# Reading the interface between a minibinder and a DUF6705 protein

The starting design was a 93-residue helical minibinder that sat with its fifth helix against the strands and neighbouring loops of its target, a DUF6705 domain-containing protein from Flavobacteriales. The structures and the direction of every binding change came from computation, and none was checked by experiment.

Target sequence, possibly a single domain of the protein: MLITIVSLSCKGQTNIIDIADRCNHLPLERNNGSTYMKDISNVYAPYVGTWKWSSGNKEMTLVLIKQTKFHYTQHTHNYYEDRLVGYYIYKENGVVLADTSGDNLQDDVGIAVSFDISCDSTVDTGFFVDRKKEKVISVVLEILSPTQMKFKGKIDQHSSYVSPTKPRTLYTGSTFPLDMVFTKQ

Starting binder: MDMLVEIFQLVISETDDPETLKELLDILEKFEKNPSEALRDEIAEAIEKVKGFKSEYEIYKTFNDRKRRKFIFKYRDFKTIRQFIDFERQRLK

Modelled complex:
């Protein structure tokens, strides 16, 4: 009768968890479609917006958007989550070297920019994709002031894409710098 | 796919020691050929041993959805566990 009572009194997800508290909840607890990992504490708000970095002939634009109630349904996932997603455009000497602004932000694995929150309420990457170098970069974001955000990226021997039909290869470096301080536009 | 088996593939992808890598791949191959609860338990025990965990609970706590999504993205062109096994065995050559 408890399950029936819940069904009658509540439409949608019956288990709403603040995403800032996500690491205290196991993935197994939320893979039945009943869980919504919601940004109740509004921890993504300082990061939302258009950010720009430039140095010499180099320029990067990073657009971050809060996406509400995205439904993860791939593999072993079945839950809803607020997430910080977006895209980037990187230029050298005015020439676009990488541009992910065409991404469908409703995709799960088809987007280049996705950030999550850690147990300590820091915002870091679900992943940040360098498509030209075929790498998934680990990125930590830090708000330094209302208008400045630090971007710290890291790559290692496990960052590269893999293919079942190609030999494993490891590209060195990244298309864009791994240490940047962005200014909010 | 079973979340534990997905996590096992992730652990294998980050295992560089050749002796350990071979042992884990041999377990995964047995499971791929004849899935069973006993082999699933063996997978959990192998992860616990490699990572120094005391229980299966620590597996799920450590390998959160963020880490799993990163692995899924990197391996997005792999369609079967067999493809994964064959690819990772190349590192033993």
């Amino acid at each position: 009768m408890l399950i029936t009572i819940v069904s009658l009194s509540c439409k949608g997800q019956t288990n709403i968890i603040d995403i800032a508290d996500r690491c205290n909840h196991l993935p197994l607890e939320r893979n039945n479609g009943s869980t919504y990992m919601k940004d109740i504490s509004n921890v993504y708000a300082p990061y939302v917006g258009t950010w720009k970095w430039s140095s010499g002939n180099k320029e990067m634009t990073l657009v971050l958007i809060k996406q509400t109630k995205f439904h993860y349904t791939q593999h072993t996932h079945n839950y809803y989550e607020d997430r910080l997603v977006g895209y980037y455009i990187y230029k050298e000497n005015g020439v676009v070297l990488a541009d992910t602004s065409g991404d469908n932000l409703q995709d799960d694995v088809g987007i280049a920019v996705s950030f999550d929150i850690s147990c300590d309420s820091t915002v870091d990457t679900g992943f940040f994709v360098d498509r030209k170098k075929e790498k998934v970069i680990s990125v930590v974001l830090e708000i330094l002031s209302p208008t400045q955000m630090k971007f710290k990226g890291k790559i290692d021997q496990h960052s590269s894409y893999v293919s079942p039909t190609k030999p494993r290869t490891l590209y060195t470096g990244s298309t864009f710098p791994l240490d940047m301080v962005f200014t909010k536009q | 796919m079973d979340m534990l088996v997905e996590i096992f593939q992730l652990v294998i992808s980050e295992t560089d020691d050749p002796e350990t890598l071979k042992e884990l791949l041999d377990i995964l191959e047995k499971f791929e050929k004849n899935p069973s609860e006993a082999l699933r338990d063996e997978i959990a025990e192998a992860i616990e041993k490699v990572k120094g965990f005391k229980s299966e609970y620590e597996i799920y706590k450590t390998f959160n959805d963020r880490k799993r999504r990163k692995f899924i993205f990197k391996y997005r062109d792999f369609k079967t566990i067999r493809q994964f096994i064959d690819f990772e065995r190349q590192r033993l050559k």

At the centre, binder Phe73 lay in a hydrophobic patch formed by target Val109, Phe127, Val129, Val136 and Tyr161. Binder Lys74 made a backbone hydrogen bond to target Val162, and binder Phe78 and Phe87 covered the same target loop. On the other flank, helices 1 and 4 met target Leu26, Pro27 and Leu28. Each round tested one edit on the baseline, meaning the best design up to that point.

## The flank formed by helices 1 and 4

Round 1 tried E6D in helix 1, where the glutamate had hydrogen-bonded to target His75. In silico, the edit left affinity about where it was, and Glu6 stayed. The shorter aspartate only grazed target His75 and Thr76, which suggested that the hydrogen bond had contributed little.

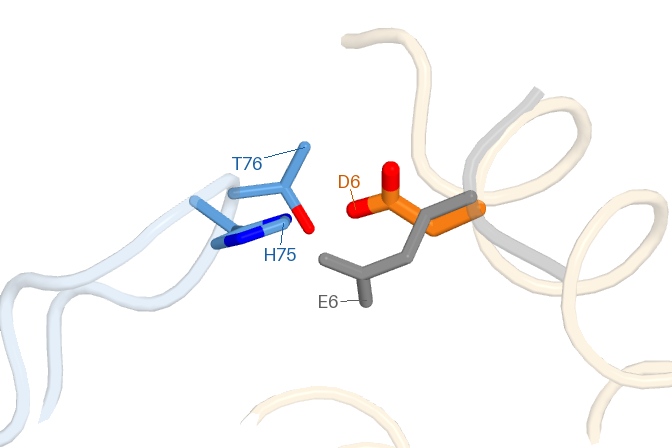
E6D beside target His75 and Thr76, with the old side chain in gray, the new one in orange and target residues in blue. These views use one predicted model apiece and draw its polar contacts as dashes; the text counts only contacts that most of the models share.

Round 2 made Y57R in helix 4, replacing a tyrosine that rested on target Leu26. The edit appeared beneficial to predicted binding and entered the baseline. Arg57 kept the leucine contact and added a salt bridge to target Glu29. Arginine can pack with its hydrocarbon stem while its tip pairs with an acid, which may have helped. Contacts also shifted elsewhere, including a new salt bridge from binder Lys70 to target Asp156, so the gain need not have been local.

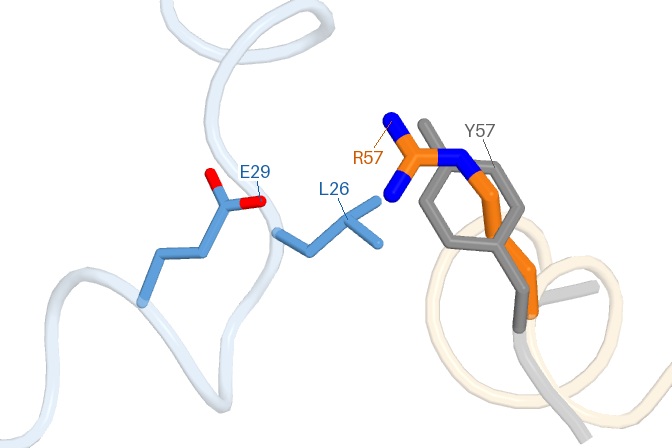
Y57R with target Leu26 and Glu29.

## Helices 5 and 6 against the strands and loops

Round 3 introduced K74I. Besides its backbone bond to target Val162, the lysine had touched target His158, Ser159 and Val162 and hydrogen-bonded to the His158 backbone. The computed outcome was a gain in binding, and Ile74 was carried forward. It preserved the Val162 backbone bond and lay against target Ser159, Ser160 and Tyr161. A compact, branched hydrophobic side chain probably fitted this stretch with less flexibility to give up than lysine had.

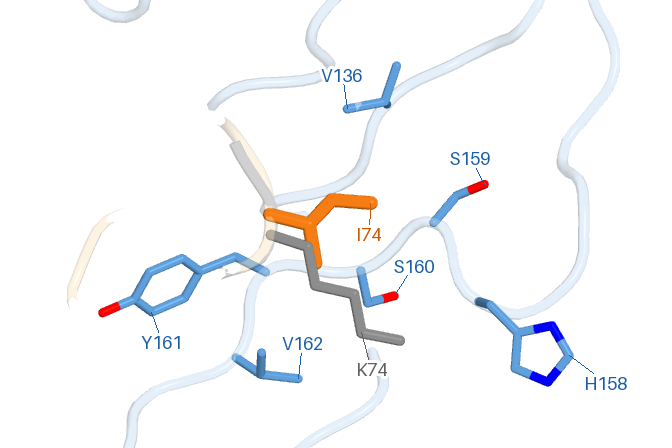
K74I with target Val136 and the stretch from His158 to Val162.

Round 4 tested E88Y in helix 6, where the glutamate formed a salt bridge with target Arg168. With this edit, the modelled complex weakened greatly, so Glu88 was retained. The variant could not be placed reliably on the target, leaving no new contacts to interpret. Loss of the charge pair was a plausible cause, as was the bulk of the ring.

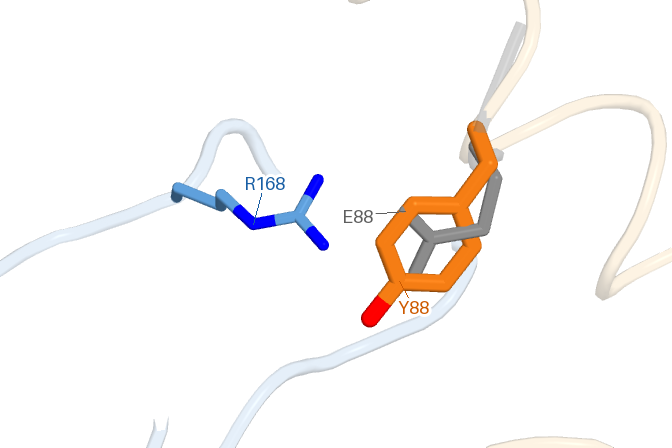
E88Y near target Arg168, with the variant laid onto the earlier design's pose.

Round 5 brought F73Y to the central ring, which by then touched target Val109, Phe127, Val129 and Val136. Predicted binding by the variant resembled that of the baseline, and the edit was not kept. Tyrosine held those contacts apart from Val109. The patch apparently tolerated the hydroxyl without offering it a hydrogen bond.

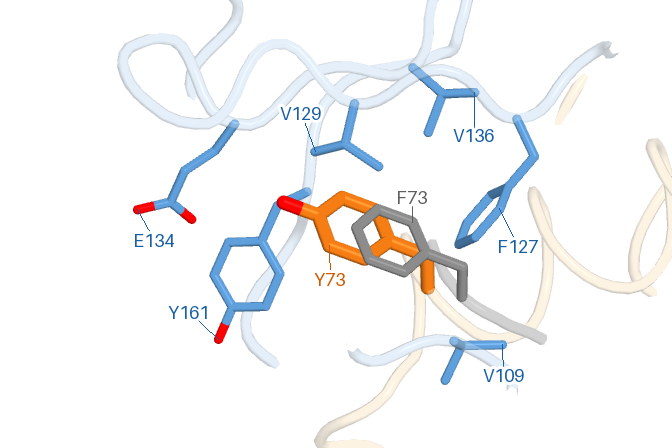
F73Y among target Val109, Phe127, Val129, Glu134, Val136 and Tyr161.

Round 6 tried D65N in helix 5. The aspartate had a salt bridge to target Arg30, a hydrogen bond to target Asn31 and packing against target His77 and Tyr79. In silico, affinity was essentially unaltered, and Asp65 stayed. Asparagine merely brushed His77 and Tyr79, while binder Arg68 and Arg69 found hydrogen bonds to target His77 and the Asp108 backbone, respectively. Those may have compensated, or the original polar contacts may have been worth little in competition with water.

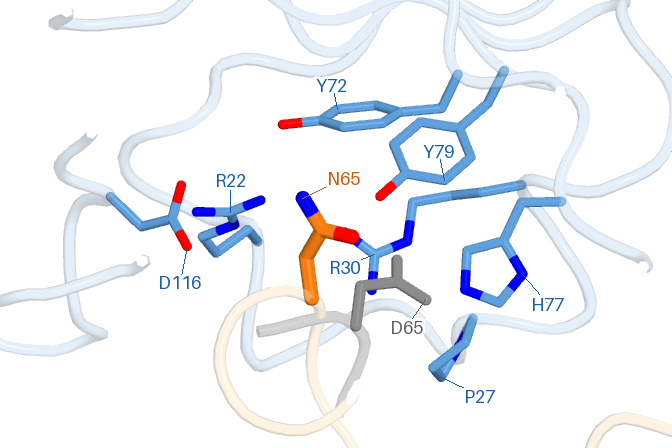
D65N with nearby target residues, including Arg22, Arg30, His77 and Tyr79.

Round 7 made R91Y in helix 6, where the arginine lay against target Arg168 despite their shared positive charge. The edit appeared highly detrimental to predicted binding and was dropped. Tyrosine still touched Arg168, though binder Phe87 no longer did. These changes did not readily explain so large a loss, but they warned against assuming that every like-charge pair needs removing.

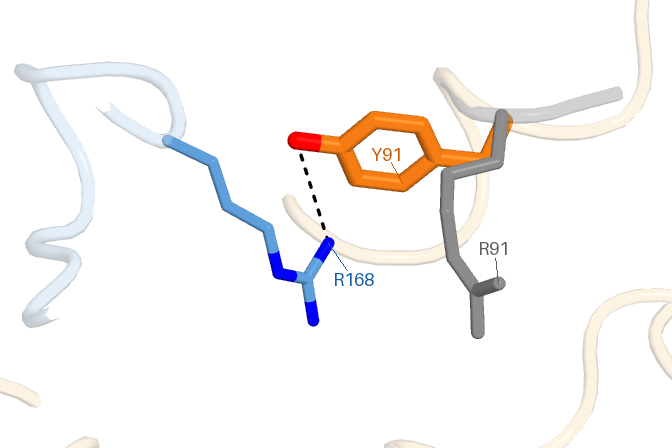
R91Y beside target Arg168.

Round 8 introduced F87S, at a ring that covered target Val162, Pro164 and Arg168. The computed outcome was no real change in binding, so Phe87 remained. Serine gave up the packing and hydrogen-bonded to Arg168 through both side chain and backbone. The polar contacts seemed to be a roughly even trade for the ring.

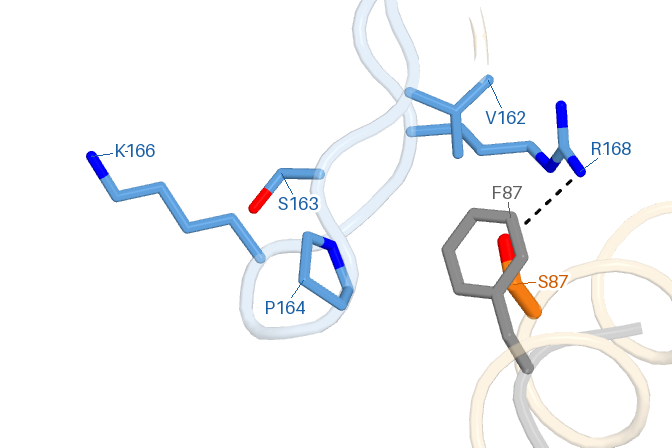
F87S with target Val162, Ser163, Pro164, Lys166 and Arg168.

Round 9 tested F87W on that same phenylalanine, still resting against target Val162, Pro164 and Arg168. Owing to the edit, the complex was predicted to weaken sharply, and the baseline stood. Tryptophan kept those partners and even added a hydrogen bond to the backbone of target Ser163, so the contacts did not explain the loss. Since serine had been tolerated, excess bulk was a reasonable guess.

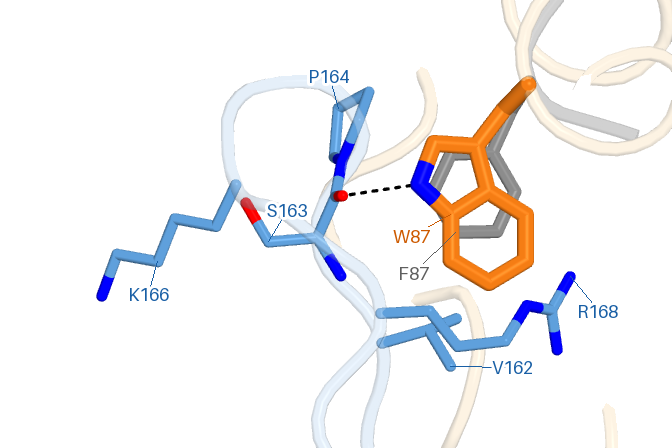
F87W with target Val162, Ser163, Pro164, Lys166 and Arg168.

Round 10 tried R66N in helix 5. The arginine formed salt bridges with target Asp116 and Asp124, contacted target Thr125 and sat near the like charge of target Arg22. Modelled binding by the variant was similar to that of the baseline, which kept Arg66. Asparagine hydrogen-bonded to target Ser114, Asp116 and Thr125 and touched target Phe127. A neutral polar network could apparently stand in for the charged one.

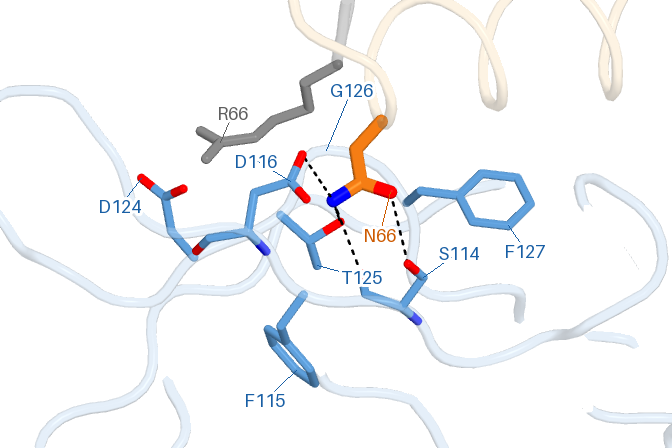
R66N with target Ser114 to Asp116 and Asp124 to Phe127.

## The edges near target Leu26 and Pro164

Round 11 made R57Y, restoring the original tyrosine. In the current baseline, Arg57 touched only target Leu26 and no longer showed its salt bridge to target Glu29. In silico, the reversal made little difference to affinity, and Arg57 stayed. Tyrosine leaned on Leu26 as well. The advantage seen in round 2 therefore seemed to depend on context and was no longer evident with Ile74 present.

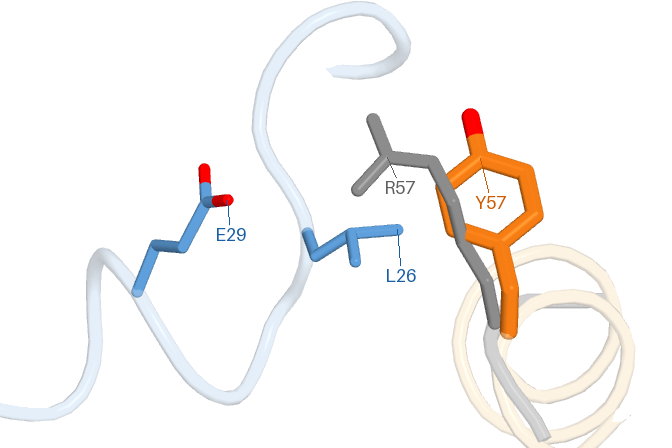
R57Y with target Leu26 and Glu29.

Round 12 introduced Q83N in helix 6, where the glutamine made only glancing contact with target Pro164. The edit appeared very harmful to predicted binding and was discarded. Asparagine had no persistent target contact, and binder Asp65 and Arg68 lost their packing against target His77. The local contact hardly accounted for the size of the effect. Asparagine is less favourable in helices than glutamine, so the cost may have arisen within the binder.

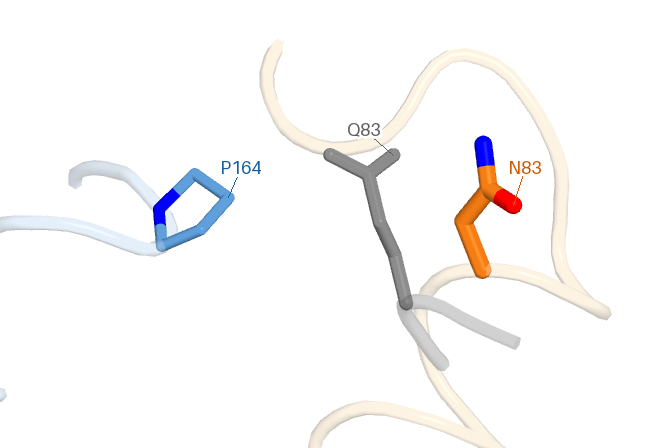
Q83N near target Pro164.

## The central patch and its adjoining loop

Round 13 tested F73P, replacing the ring seated on target Val109, Phe127, Val129 and Val136. The computed outcome was a large loss of binding, and the edit was rejected. No dependable bound arrangement emerged. Proline removes both the aromatic surface and a backbone hydrogen-bond donor, so it probably cost packing and may also have distorted helix 5.

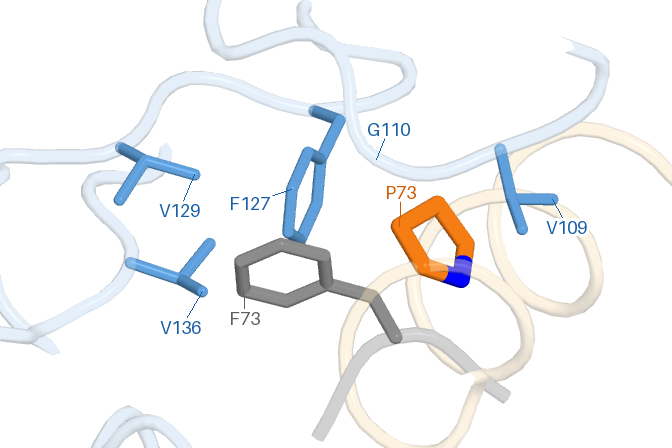
F73P with target Val109, Gly110, Phe127, Val129 and Val136.

Round 14 tried I74R, where the isoleucine lay along target Ser159, Ser160 and Tyr161. As a result, the modelled complex weakened, and Ile74 was retained. Arginine kept the backbone bond to target Val162 and hydrogen-bonded to the backbones of target His158 and Ser160, but lost the Tyr161 contact. Both lysine and arginine had now fared worse than isoleucine, suggesting that compact packing toward Tyr161 mattered more than extra hydrogen bonds from a long cationic side chain.

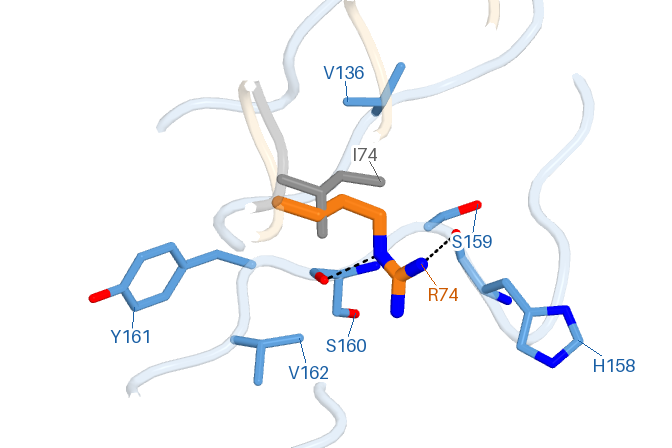
I74R with target Val136 and the stretch from His158 to Val162.

Round 15 made F73W, again at the phenylalanine touching target Val109, Phe127, Val129 and Val136. Predicted binding by this variant surpassed that of the baseline, and Trp73 was carried forward. The indole kept all those partners and also reached target Glu134, Lys135 and Tyr161. It probably filled the patch more completely, supplying ring surface that tyrosine's hydroxyl could not and that proline lacked altogether.

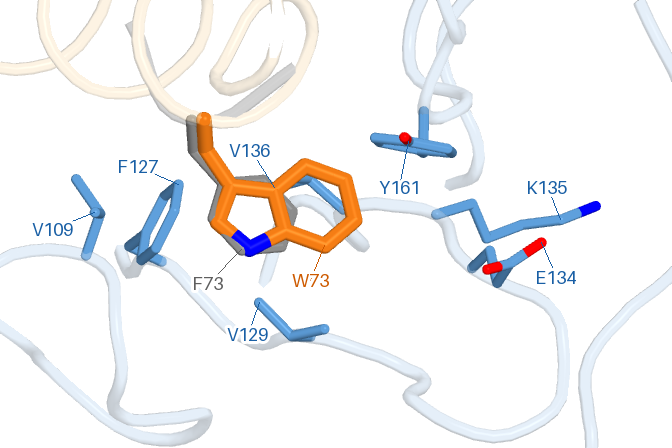
F73W among target Val109, Phe127, Val129, Glu134, Lys135, Val136 and Tyr161.

## Packing around target Pro164 and Leu28

Round 16 introduced Q83W at the glutamine that skimmed target Pro164. In silico, affinity stayed about level, and the edit was not adopted. Tryptophan made fuller contact with Pro164, while binder Arg91 lost its packing against target Arg168, so the changes may have cancelled. Tolerance of such a different side chain hinted that round 12 had reflected a problem with asparagine more than a need for glutamine.

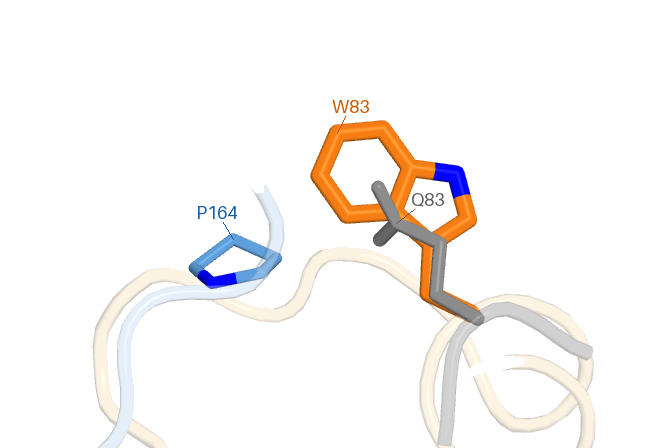
Q83W near target Pro164.

Round 17 tested Y60N in helix 4, where the tyrosine rested on target Leu28. The edit appeared detrimental to computed binding, so Tyr60 stayed. Asparagine scarcely reached target Pro27 and Leu28. A small polar amide was probably a poor cover for this nonpolar spot.

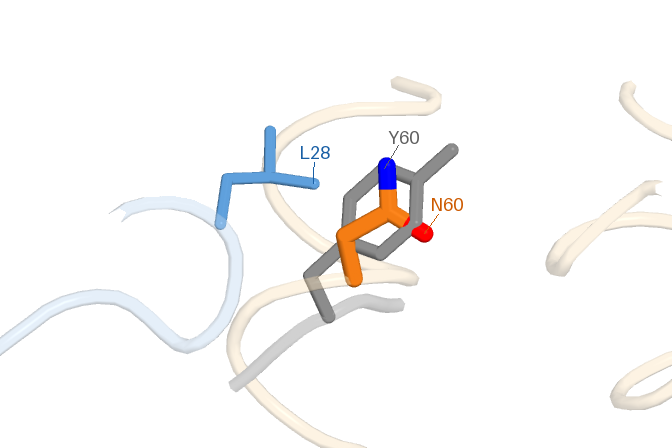
Y60N beside target Leu28.

Round 18 tried F78W in the loop after helix 5, where the phenylalanine lay across target Val162, Ser163 and Pro164. The predicted outcome was a large loss of binding, and Phe78 remained. Tryptophan touched the same residues and added a hydrogen bond to the Val162 backbone, while binder Asp16 lost one to target His158. The contacts offered no clear explanation, though the larger ring may have strained the fit.

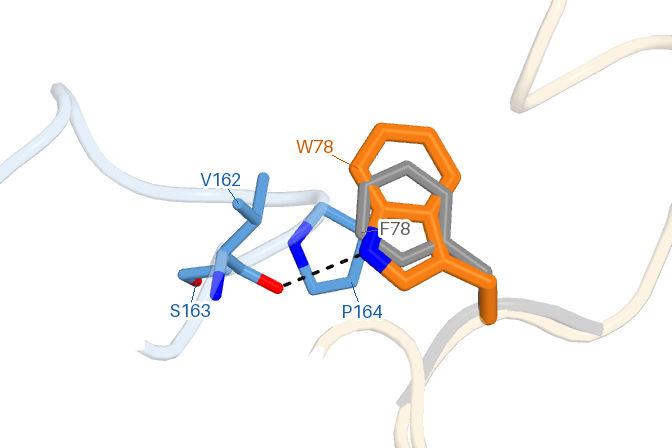
F78W with target Val162, Ser163 and Pro164.

## The interface as a whole

The best design was the round 15 variant, carrying Y57R, K74I and F73W. It was predicted to bind far better than the starting design, and its interface was modelled with confidence.

Final binder: MDMLVEIFQLVISETDDPETLKELLDILEKFEKNPSEALRDEIAEAIEKVKGFKSEREIYKTFNDRKRRKFIWIYRDFKTIRQFIDFERQRLK

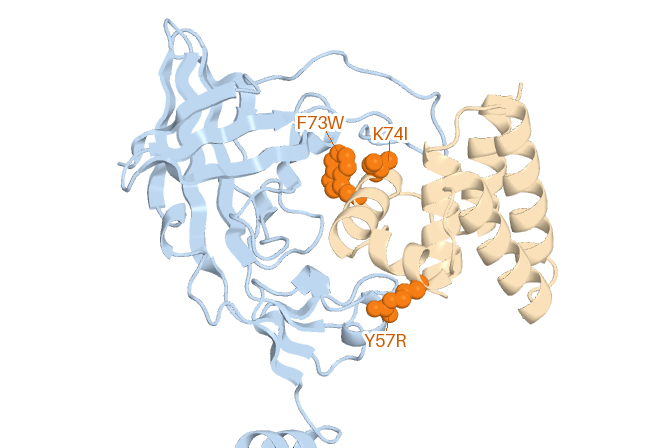
The final complex, with the target in pale blue, the binder in pale orange and side chains that differ from the start as orange spheres.

The predictions favoured a large aromatic at binder position 73, over target Val109, Phe127, Val129 and Val136. Tryptophan did best there, phenylalanine and tyrosine were comparable, and proline fared very poorly. At binder position 74 they preferred isoleucine to lysine or arginine, with the backbone paired to target Val162 in every case.

Around that centre, they favoured keeping binder Tyr60 on target Leu28, binder Phe78 along target Val162 to Pro164, and binder Glu88 and Arg91 beside target Arg168, although each of those preferences rested on a single substitution. Binder positions 6, 65 and 66 accepted the polar alternatives tried, position 87 accepted serine, and position 57 took either arginine or tyrosine once Ile74 was present.

The models argued against asparagine at binder positions 60 and 83, tyrosine at 88 and 91, and tryptophan at 78 and 87. A larger ring improved predicted binding over the central hydrophobic patch, whereas around target Pro164 it was neutral at best, even when it added a hydrogen bond.